# Refining a minibinder against a putative Aha1 family protein

The binder covers a patch of helix, strand and loop on a putative Activator of Hsp90 ATPase 1 family protein from Micrococcales. Valines, prolines and aromatic rings share this surface with polar residues, including two glutamates.

Target sequence: MTETQVEQTEDAATVAVSRMIAAPPVHVWEVLVSPPGSEAILGRGATLGSKGQSWHSDEGSVGCVRSFHPVEQIRVSWHETPDAPRSVVEIDVVPDGTSTRVDLRHDRVSGDVSSDEARWNAALDRFADVVAR

Starting minibinder, 78 residues: QPLYFFDPAAFRRARRRNPRLFRAIERLLEELARAGVSDEALSQLLLALMQRARSRGERDAIYYAYIYYLYRRARRAQ

Predicted starting complex, target first:
């Protein structure tokens, strides 16, 4: 064996969910960066309108916008509670015909992710409801 | 209608870096709205323009001109 070692995944935990939304990408983005849309995903007080914005939600989560690429992607550093380890939430807005696919990826360093799929699916469902209003 | 977040520093930076493009997009949006072009068509045009931008500065000018247009429109409706 003289070749490359197999890359090993540490204790990282990743959840990815998607939601099709019957609205154009610019409209989906407009809702995403508005208070109703941001809060539907990340809790009351969430502010996704520009790079560097940070918040403490009423539910206790803490976030900060790390990347802001209009009508494409927002990446957030995220703490589920003030004491929780930092994680990353990445939200992509992907055109799909006349509709939009919203992709959400949550990358934790470690921990129990058993409820994360349900949490983020519920978040995207709330977001889709805001878009449909 | 939701209140749009308006970052004054990012807006001023985008306008300052590409003032001619910024103003051209403003005029285009106003003209199309006056002609009755739907919001859906305006958003499709915006996306196409942003995808064809040759720099982040151009992309920002297009985006923030559009955000400013929406901001002004929302204020007039209220």
């Amino acid at each position: 064996m003289t070749e490359t070692q197999v890359e090993q995944t540490e204790d990282a935990a990743t959840v990815a969910v998607s939601r099709m939304i019957a609205a154009p990408p610019v409209h989906v983005w407009e809702v995403l960066v508005s208070p109703p849309g941001s809060e539907a995903i990340l809790g009351r007080g969430a502010t996704l309108g520009s790079k560097g914005q940070s918040w403490h939600s009423d539910e206790g989560s803490v976030g900060c916008v790390r990347s802001f690429h209009p009508v494409e992607q927002i990446r957030v550093s995220w703490h589920e509670t003030p004491d929780a380890p930092r994680s990353v939430v990445e939200i992509d807005v992907v055109p799909d015909g006349t509709s939009t696919r919203v992709d959400l990826r949550h990358d934790r360093v470690s921990g129990d992710v058993s409820s994360d799929e349900a949490r983020w699916n519920a978040a995207l469902d709330r977001f889709a409801d805001v878009v449909a209003r | 209608q939701p209140l749009y977040f308006f970052d004054p520093a990012a807006f001023r930076r985008a306008r300052r870096r590409n003032p001619r493009l910024f103003r051209a997009i403003e005029r285009l949006l106003e003209e199309l709205a006056r002609a009755g072009v739907s919001d859906e068509a305006l958003s499709q045009l915006l996306l196409a323009l942003m995808q064809r931008a040759r720099s982040r500065g151009e992309r920002d000018a297009i985006y923030y001109a559009y955000i400013y247009y929406l901001y002004r429109r929302a204020r007039r409706a209220q």

Every structure and binding outcome here is computed rather than measured. Each mutant is made from, and compared with, the parent sequence, meaning the best design so far. Replacements are always in the binder.

## R59Y

R59, in the binder's fourth helix, forms a salt bridge with target E72 and a hydrogen bond to the backbone of target P70. The predicted verdict on R59Y is detrimental, and the parent stays. The mutant has no reliable placement on the target, probably because tyrosine cannot supply the positive charge that complements E72.

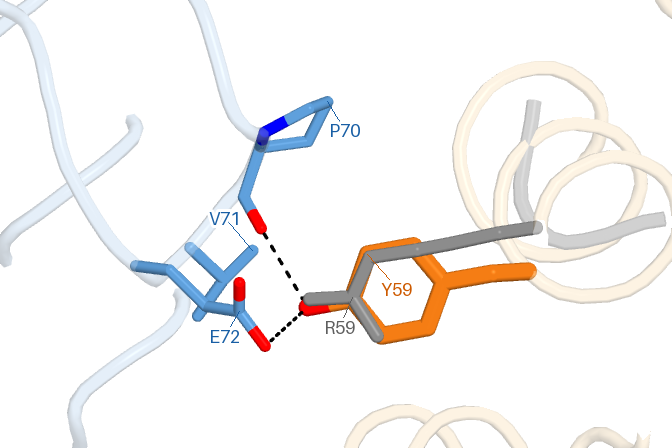
R59Y near target P70, V71 and E72, with the old side chain gray, the new one orange and target residues blue. Throughout, dashed lines are the polar contacts of just the one model drawn; the text goes by what most predictions agree on, which may be fewer bonds.

## P2F/S43L/Y63R

Binder P2, in the opening loop, grazes target S34, and S43, in the third helix, rests against target V26. Y63, in the fourth, contacts target W29 and P70 and hydrogen-bonds to W29. Introducing all three replacements greatly decreases predicted affinity, so they are dropped. No dependable complex emerges. A charge beside nonpolar rings could be costly, but no single replacement can be blamed.

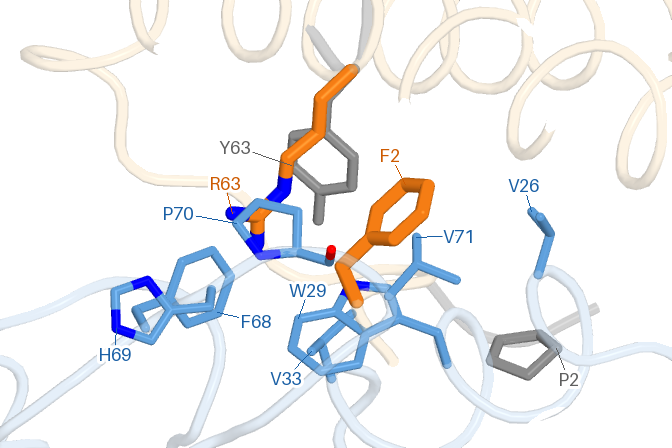
Y63R and P2F, laid onto the earlier pose, with target residues including W29, V33 and P70.

## P2W

This mutant alters only binder P2, with its faint contact to target S34. Relative to the parent, P2W makes the modelled interaction neither stronger nor weaker, and is not kept. Tryptophan lies against target E30 and S34, but these polar partners presumably offer a large ring little reward.

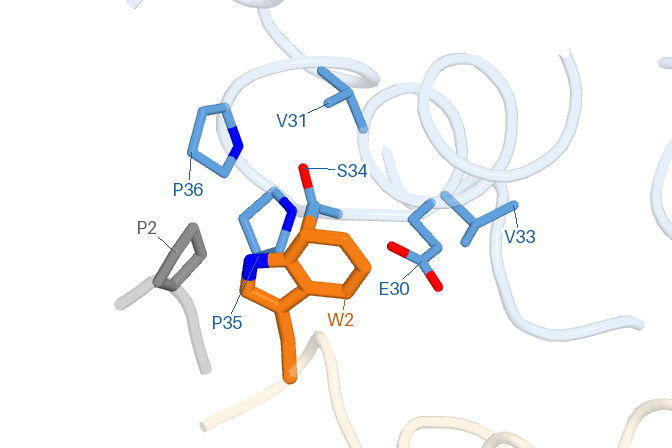
P2W near target E30 and S34, with the old binder laid onto the new pose.

## R59M

Methionine replaces the arginine that pairs with target E72 and bonds to the P70 backbone. The prediction rates R59M detrimental, leaving the parent in place. Its binding position is uncertain. Methionine is long and flexible like arginine, so this second loss suggests that the charged, hydrogen-bonding tip is what matters.

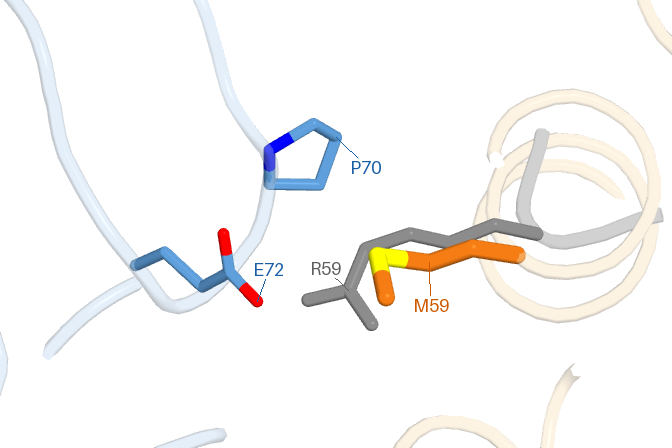
R59M beside target P70 and E72.

## S43N

Binder S43 sits against target V26. Introducing S43N leaves predicted affinity essentially unchanged, and serine stays. Asparagine touches the same valine, whose side chain offers its amide no hydrogen bond.

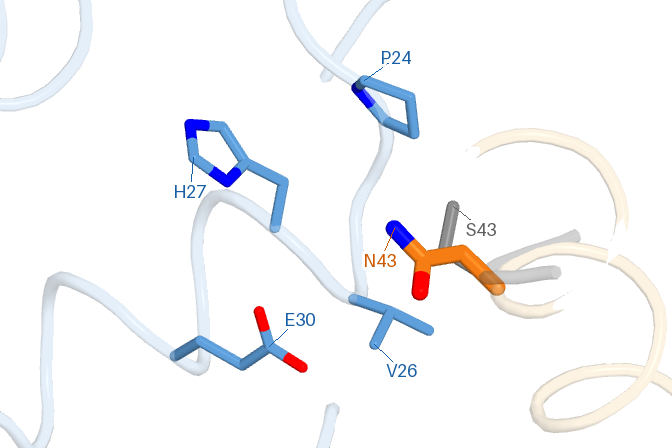
S43N near target P24, V26, H27 and E30.

## L46G

Binder L46, a turn further along the third helix, also meets target V26. Relative to the parent, L46G weakens the computed interaction and is discarded. The mutant cannot be placed with confidence. Glycine removes a hydrophobic contact and may also loosen the helix.

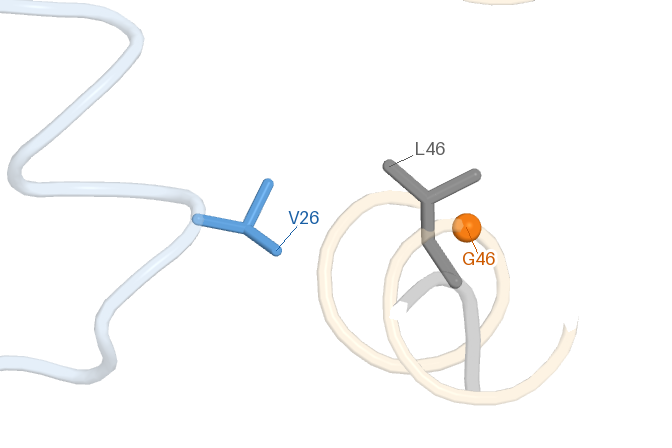
L46G opposite target V26.

## L46M/M50K

Binder L46 touches target V26, while M50, in the same helix, lies against target P70 and V71. The pair is predicted to be highly detrimental and is not carried forward. No trustworthy binding arrangement is found. Lysine's charge may suit those nonpolar neighbours poorly, though L46M could contribute too.

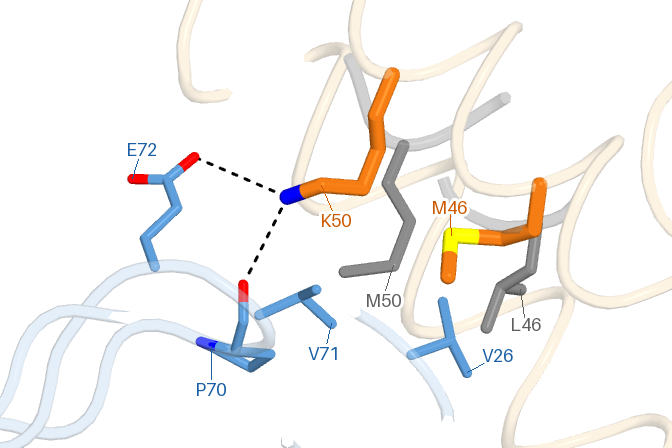
M50K and L46M near target V26, P70, V71 and E72.

## E26D

Binder E26, in the second helix, has no lasting contact with the target. Introducing E26D leaves expected affinity about the same, so the parent stands. Aspartate keeps the charge and likewise stays out of the interface.

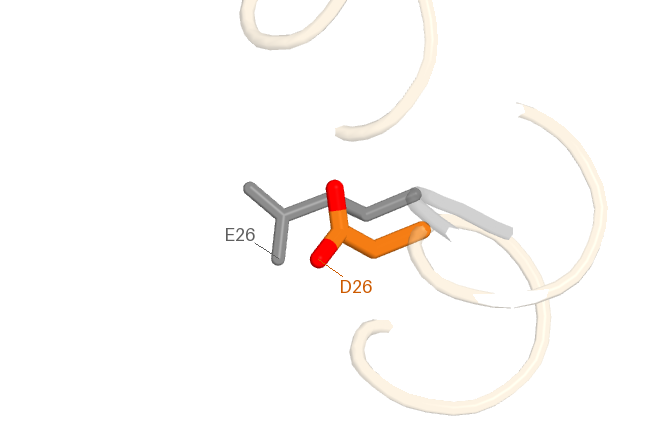
E26D, with no target residue close enough to be drawn.

## Y4Q

Binder Y4, in the opening loop, makes no consistent target contact. Relative to the parent, Y4Q strengthens the predicted interaction, and this mutant becomes the parent sequence. Glutamine reaches target P35, while binder F5 leaves target Q53. A slimmer side chain may let the loop settle more comfortably.

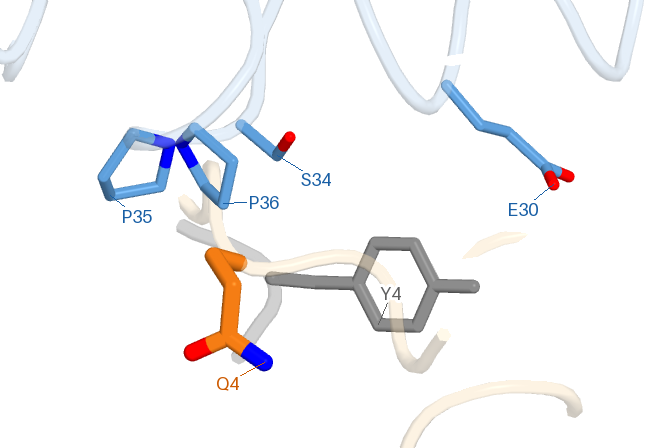
Y4Q near target E30, S34, P35 and P36.

## L47V

In this parent, L47 of the third helix only brushes target V26, V71 and P95. The computed verdict on L47V is detrimental, so leucine remains. Valine contacts target P25 and V26, but binder M50 loses target P70. That trade may be unfavorable, and valine's branching close to the backbone suits helices less well.

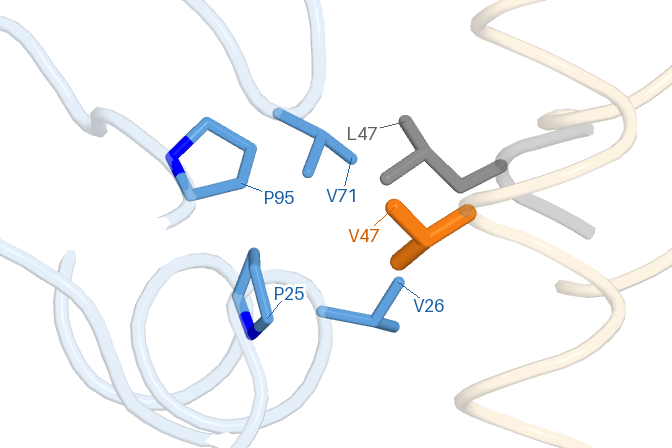
L47V among target P25, V26, V71 and P95.

## D7E

Binder D7, in the opening loop, touches and hydrogen-bonds to target S50. Introducing D7E decreases predicted affinity, and aspartate is retained. Glutamate contacts target S50, K51 and F68 and bonds to the K51 backbone, but binder Y66 loses its hydrogen bond to target E30. The extra reach apparently gains contacts at the expense of the overall fit.

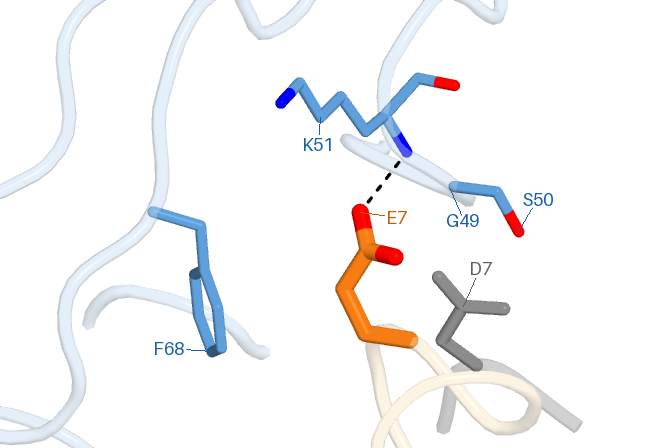
D7E near target G49, S50, K51 and F68.

## Y63L

Binder Y63 now lies against target W29, P70 and V71, still hydrogen-bonded to W29. Relative to the parent, Y63L makes the modelled interaction far weaker and is rejected. The complex has no well-defined arrangement. Leucine loses the hydroxyl and has a different shape, so hydrophobicity alone seems insufficient here.

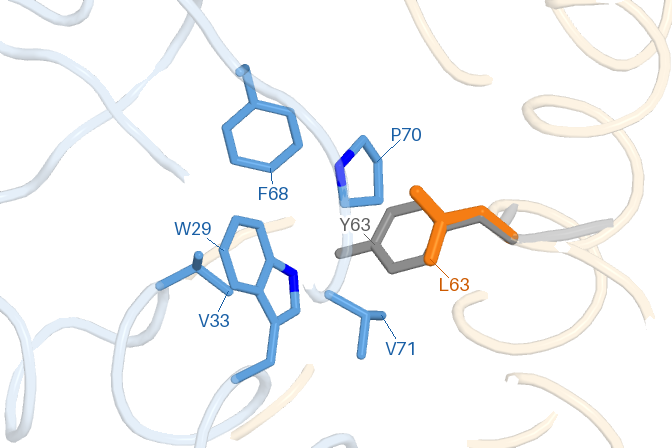
Y63L, laid onto the earlier pose, near target W29, P70 and V71.

## F5Y

Binder F5 nestles among target V33, L48, G49 and F68. The predicted verdict on F5Y is beneficial, making it the new parent. Tyrosine keeps L48, G49 and F68, adds target S50, K51 and V65, and forms a backbone-to-backbone hydrogen bond with V33. Binder Q4 now meets target V33, and D7 shifts its packing from S50 to K51. A ring with a polar tip probably suits this partly polar site.

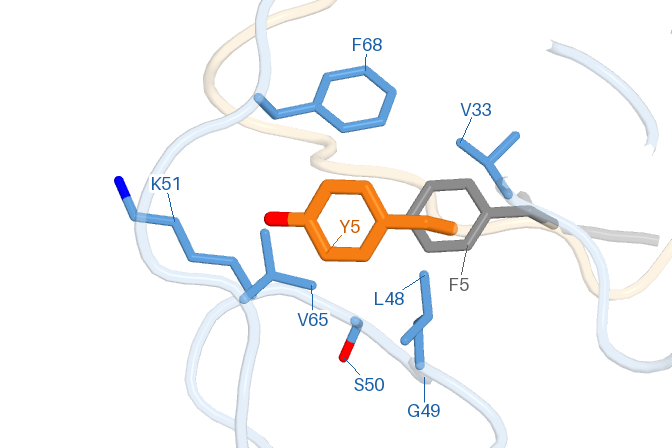
F5Y among target V33, L48, G49, S50, K51, V65 and F68.

## Q4P/E26D/S43G

Binder Q4 contacts target V33, E26 lies outside the interface, and S43 meets target V26. Introducing the three replacements increases predicted affinity, and all enter the parent sequence. P4 rests against target E30, G43 only skims V26, and D26 remains uninvolved. Binder D7 regains its hold on target S50, while Y5 gives up L48, S50 and K51. Proline may stiffen the loop usefully. E26D was neutral alone, but the credit cannot be firmly assigned.

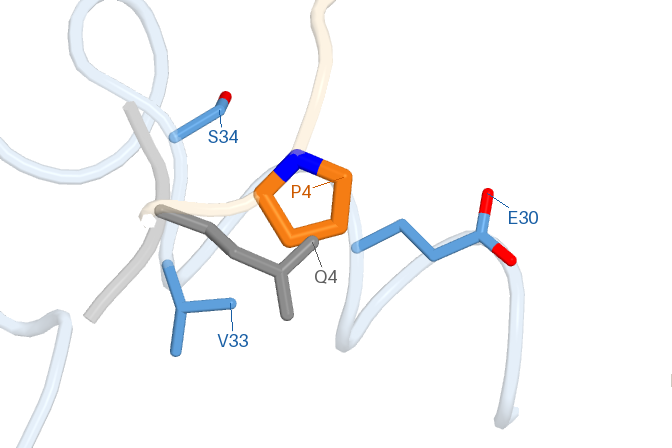
Q4P near target E30, V33 and S34.

## F6A

Binder F6 sits between Y5 and D7 without a persistent target contact. Relative to the parent, F6A greatly weakens the computed interaction and is dropped. Alanine just grazes target F68 and Y5 gains target V33, but D7 loses its hydrogen bond and packing with target S50. The phenylalanine may brace the loop so that its neighbours can bind.

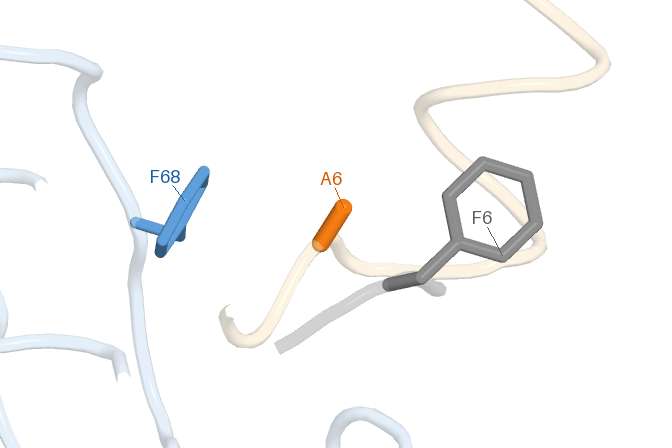
F6A near target F68, with the old binder laid onto the new pose.

## F6A/L32A/V37A

None of binder F6, L32 in the second helix, or V37 in the following loop regularly touches the target. This mutant is predicted to be highly detrimental, and the parent stays. The alanines make no steady contacts either. Binder D7 again loses target S50, although Y5 gains target V33 and R56 forms a salt bridge with target E72. F6A alone caused a large loss, so the other two effects are unclear.

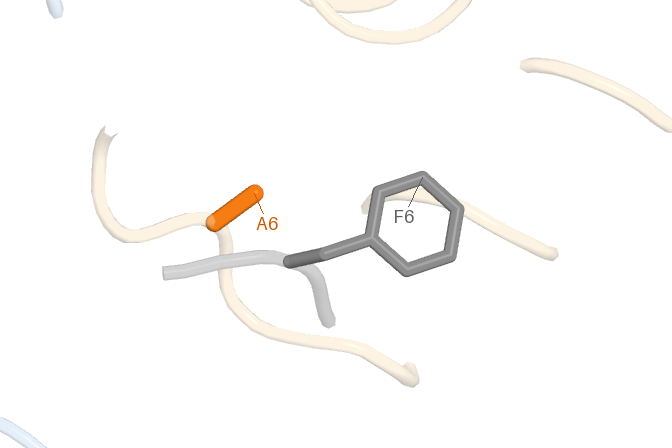
F6A, with the old binder laid onto the new pose and no target residue close enough to be drawn.

## R56Q/Y63S

Binder R56, in the fourth helix, now has only a glancing contact with target H69. Y63 contacts target W29 and P70 and hydrogen-bonds to W29. Introducing the pair increases expected affinity, and both are carried forward.

The binder shifts on the target. Q56 lies against target H69 and hydrogen-bonds to H69 and E72, while S63 touches P70. Binder Y5 contacts target V33 and exchanges its backbone bond there for bonds to the backbone and side chain of target S50. Binder P2 and L46 lose target P36 and V26, respectively. Serine's small size may allow a seating that leucine does not, but neither replacement is tested alone.

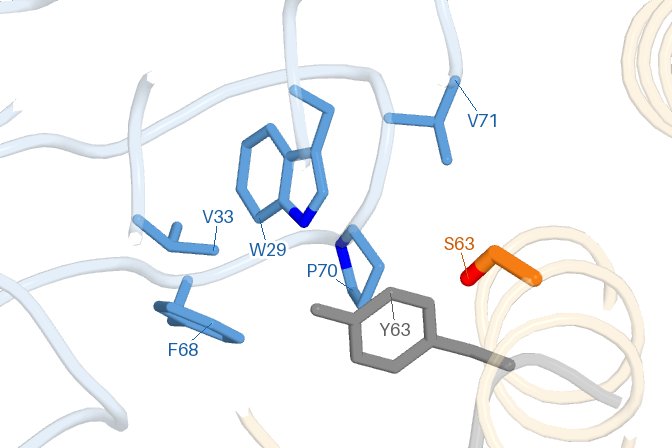
Y63S near target W29, V33, F68, P70 and V71.

## Q56E

Binder Q56 hydrogen-bonds to target H69 and E72. Relative to the parent, Q56E makes the predicted interaction far weaker, so glutamine stays. Glutamate keeps only a faint contact with H69, and the binder moves. Y5 and D7 lose their hydrogen bonds to target S50, although Y5 regains target L48 and the V33 backbone bond, and M50 meets target V71. Glutamate is nearly glutamine's size, but it lacks the amide donor and probably repels E72.

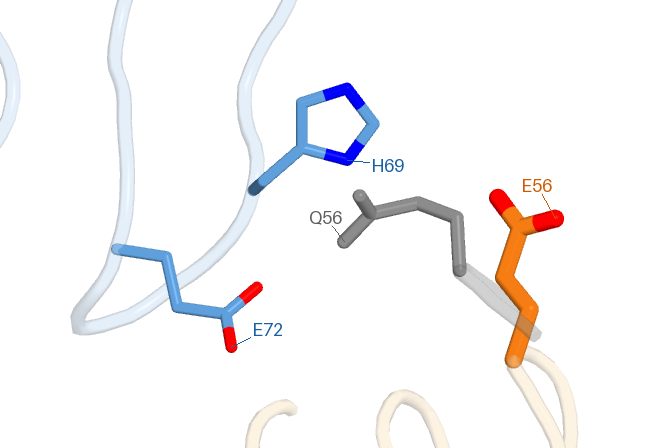
Q56E beside target H69 and E72.

## Y5T/Q56T

Binder Y5 contacts target V33, G49 and F68 and bonds to S50, while Q56 bonds to target H69 and E72. The computed verdict on the pair is highly detrimental, and the parent is kept. No convincing bound position remains. Threonine is probably too short for either role, though the two effects cannot be separated.

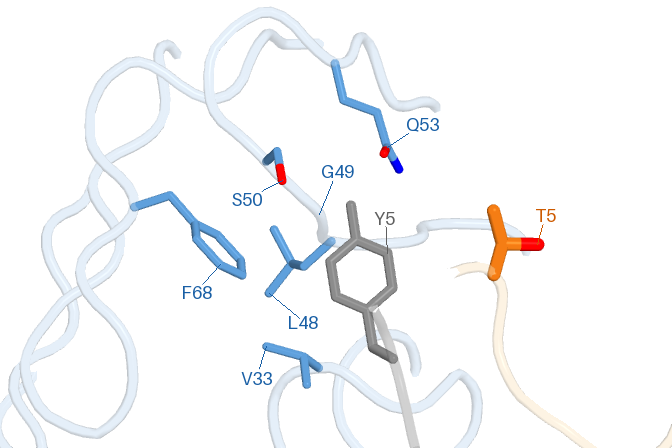
Y5T, laid onto the earlier pose, near target V33, G49, S50 and F68.

## The final design

The best design is the R56Q/Y63S mutant, which carries Y4P/F5Y/E26D/S43G/R56Q/Y63S relative to the start. It is predicted to bind far better than the starting design, with a confidently modelled interface.

Final sequence: QPLPYFDPAAFRRARRRNPRLFRAIDRLLEELARAGVSDEALGQLLLALMQRARSQGERDAISYAYIYYLYRRARRAQ

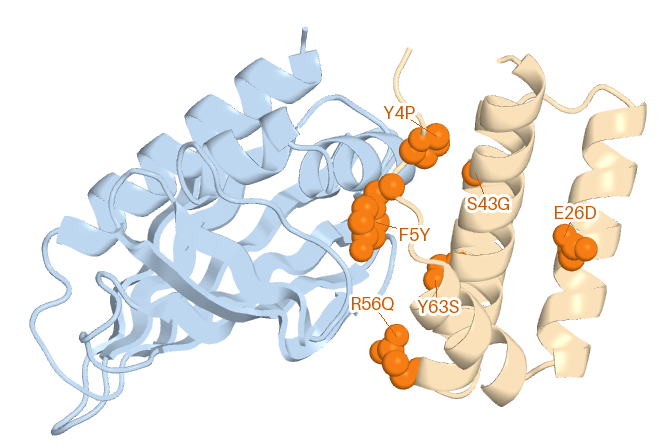
The final complex, with the target pale blue, the binder pale orange and side chains that differ from the start as orange spheres.

## What this target wants from a binder

In the binder's opening loop, the predictions favor tyrosine at position 5, with its ring against target V33, G49 and F68 and hydrogen bonds to S50. They prefer aspartate to glutamate at 7, also facing S50, and phenylalanine to alanine at 6, probably as structural support.

Around target H69 and E72, they favor a neutral amide at binder position 56 and a positive charge at 59. Binder D60 also hydrogen-bonds to H69 but sits near the like charge of E72, so further acid here looks risky.

Between these anchors, binder L47 meets target P25 and P95, M50 lies against E72, Y66 covers V26, and S63 and Y64 contact P70. The predictions favor keeping leucine at 46 and 47, and support serine at 63 only as tested, alongside Q56.

They disfavor glutamate at 56, nonpolar or aromatic replacements at 59, leucine at 63, and trimming a hydrophobic residue merely because it does not touch the target.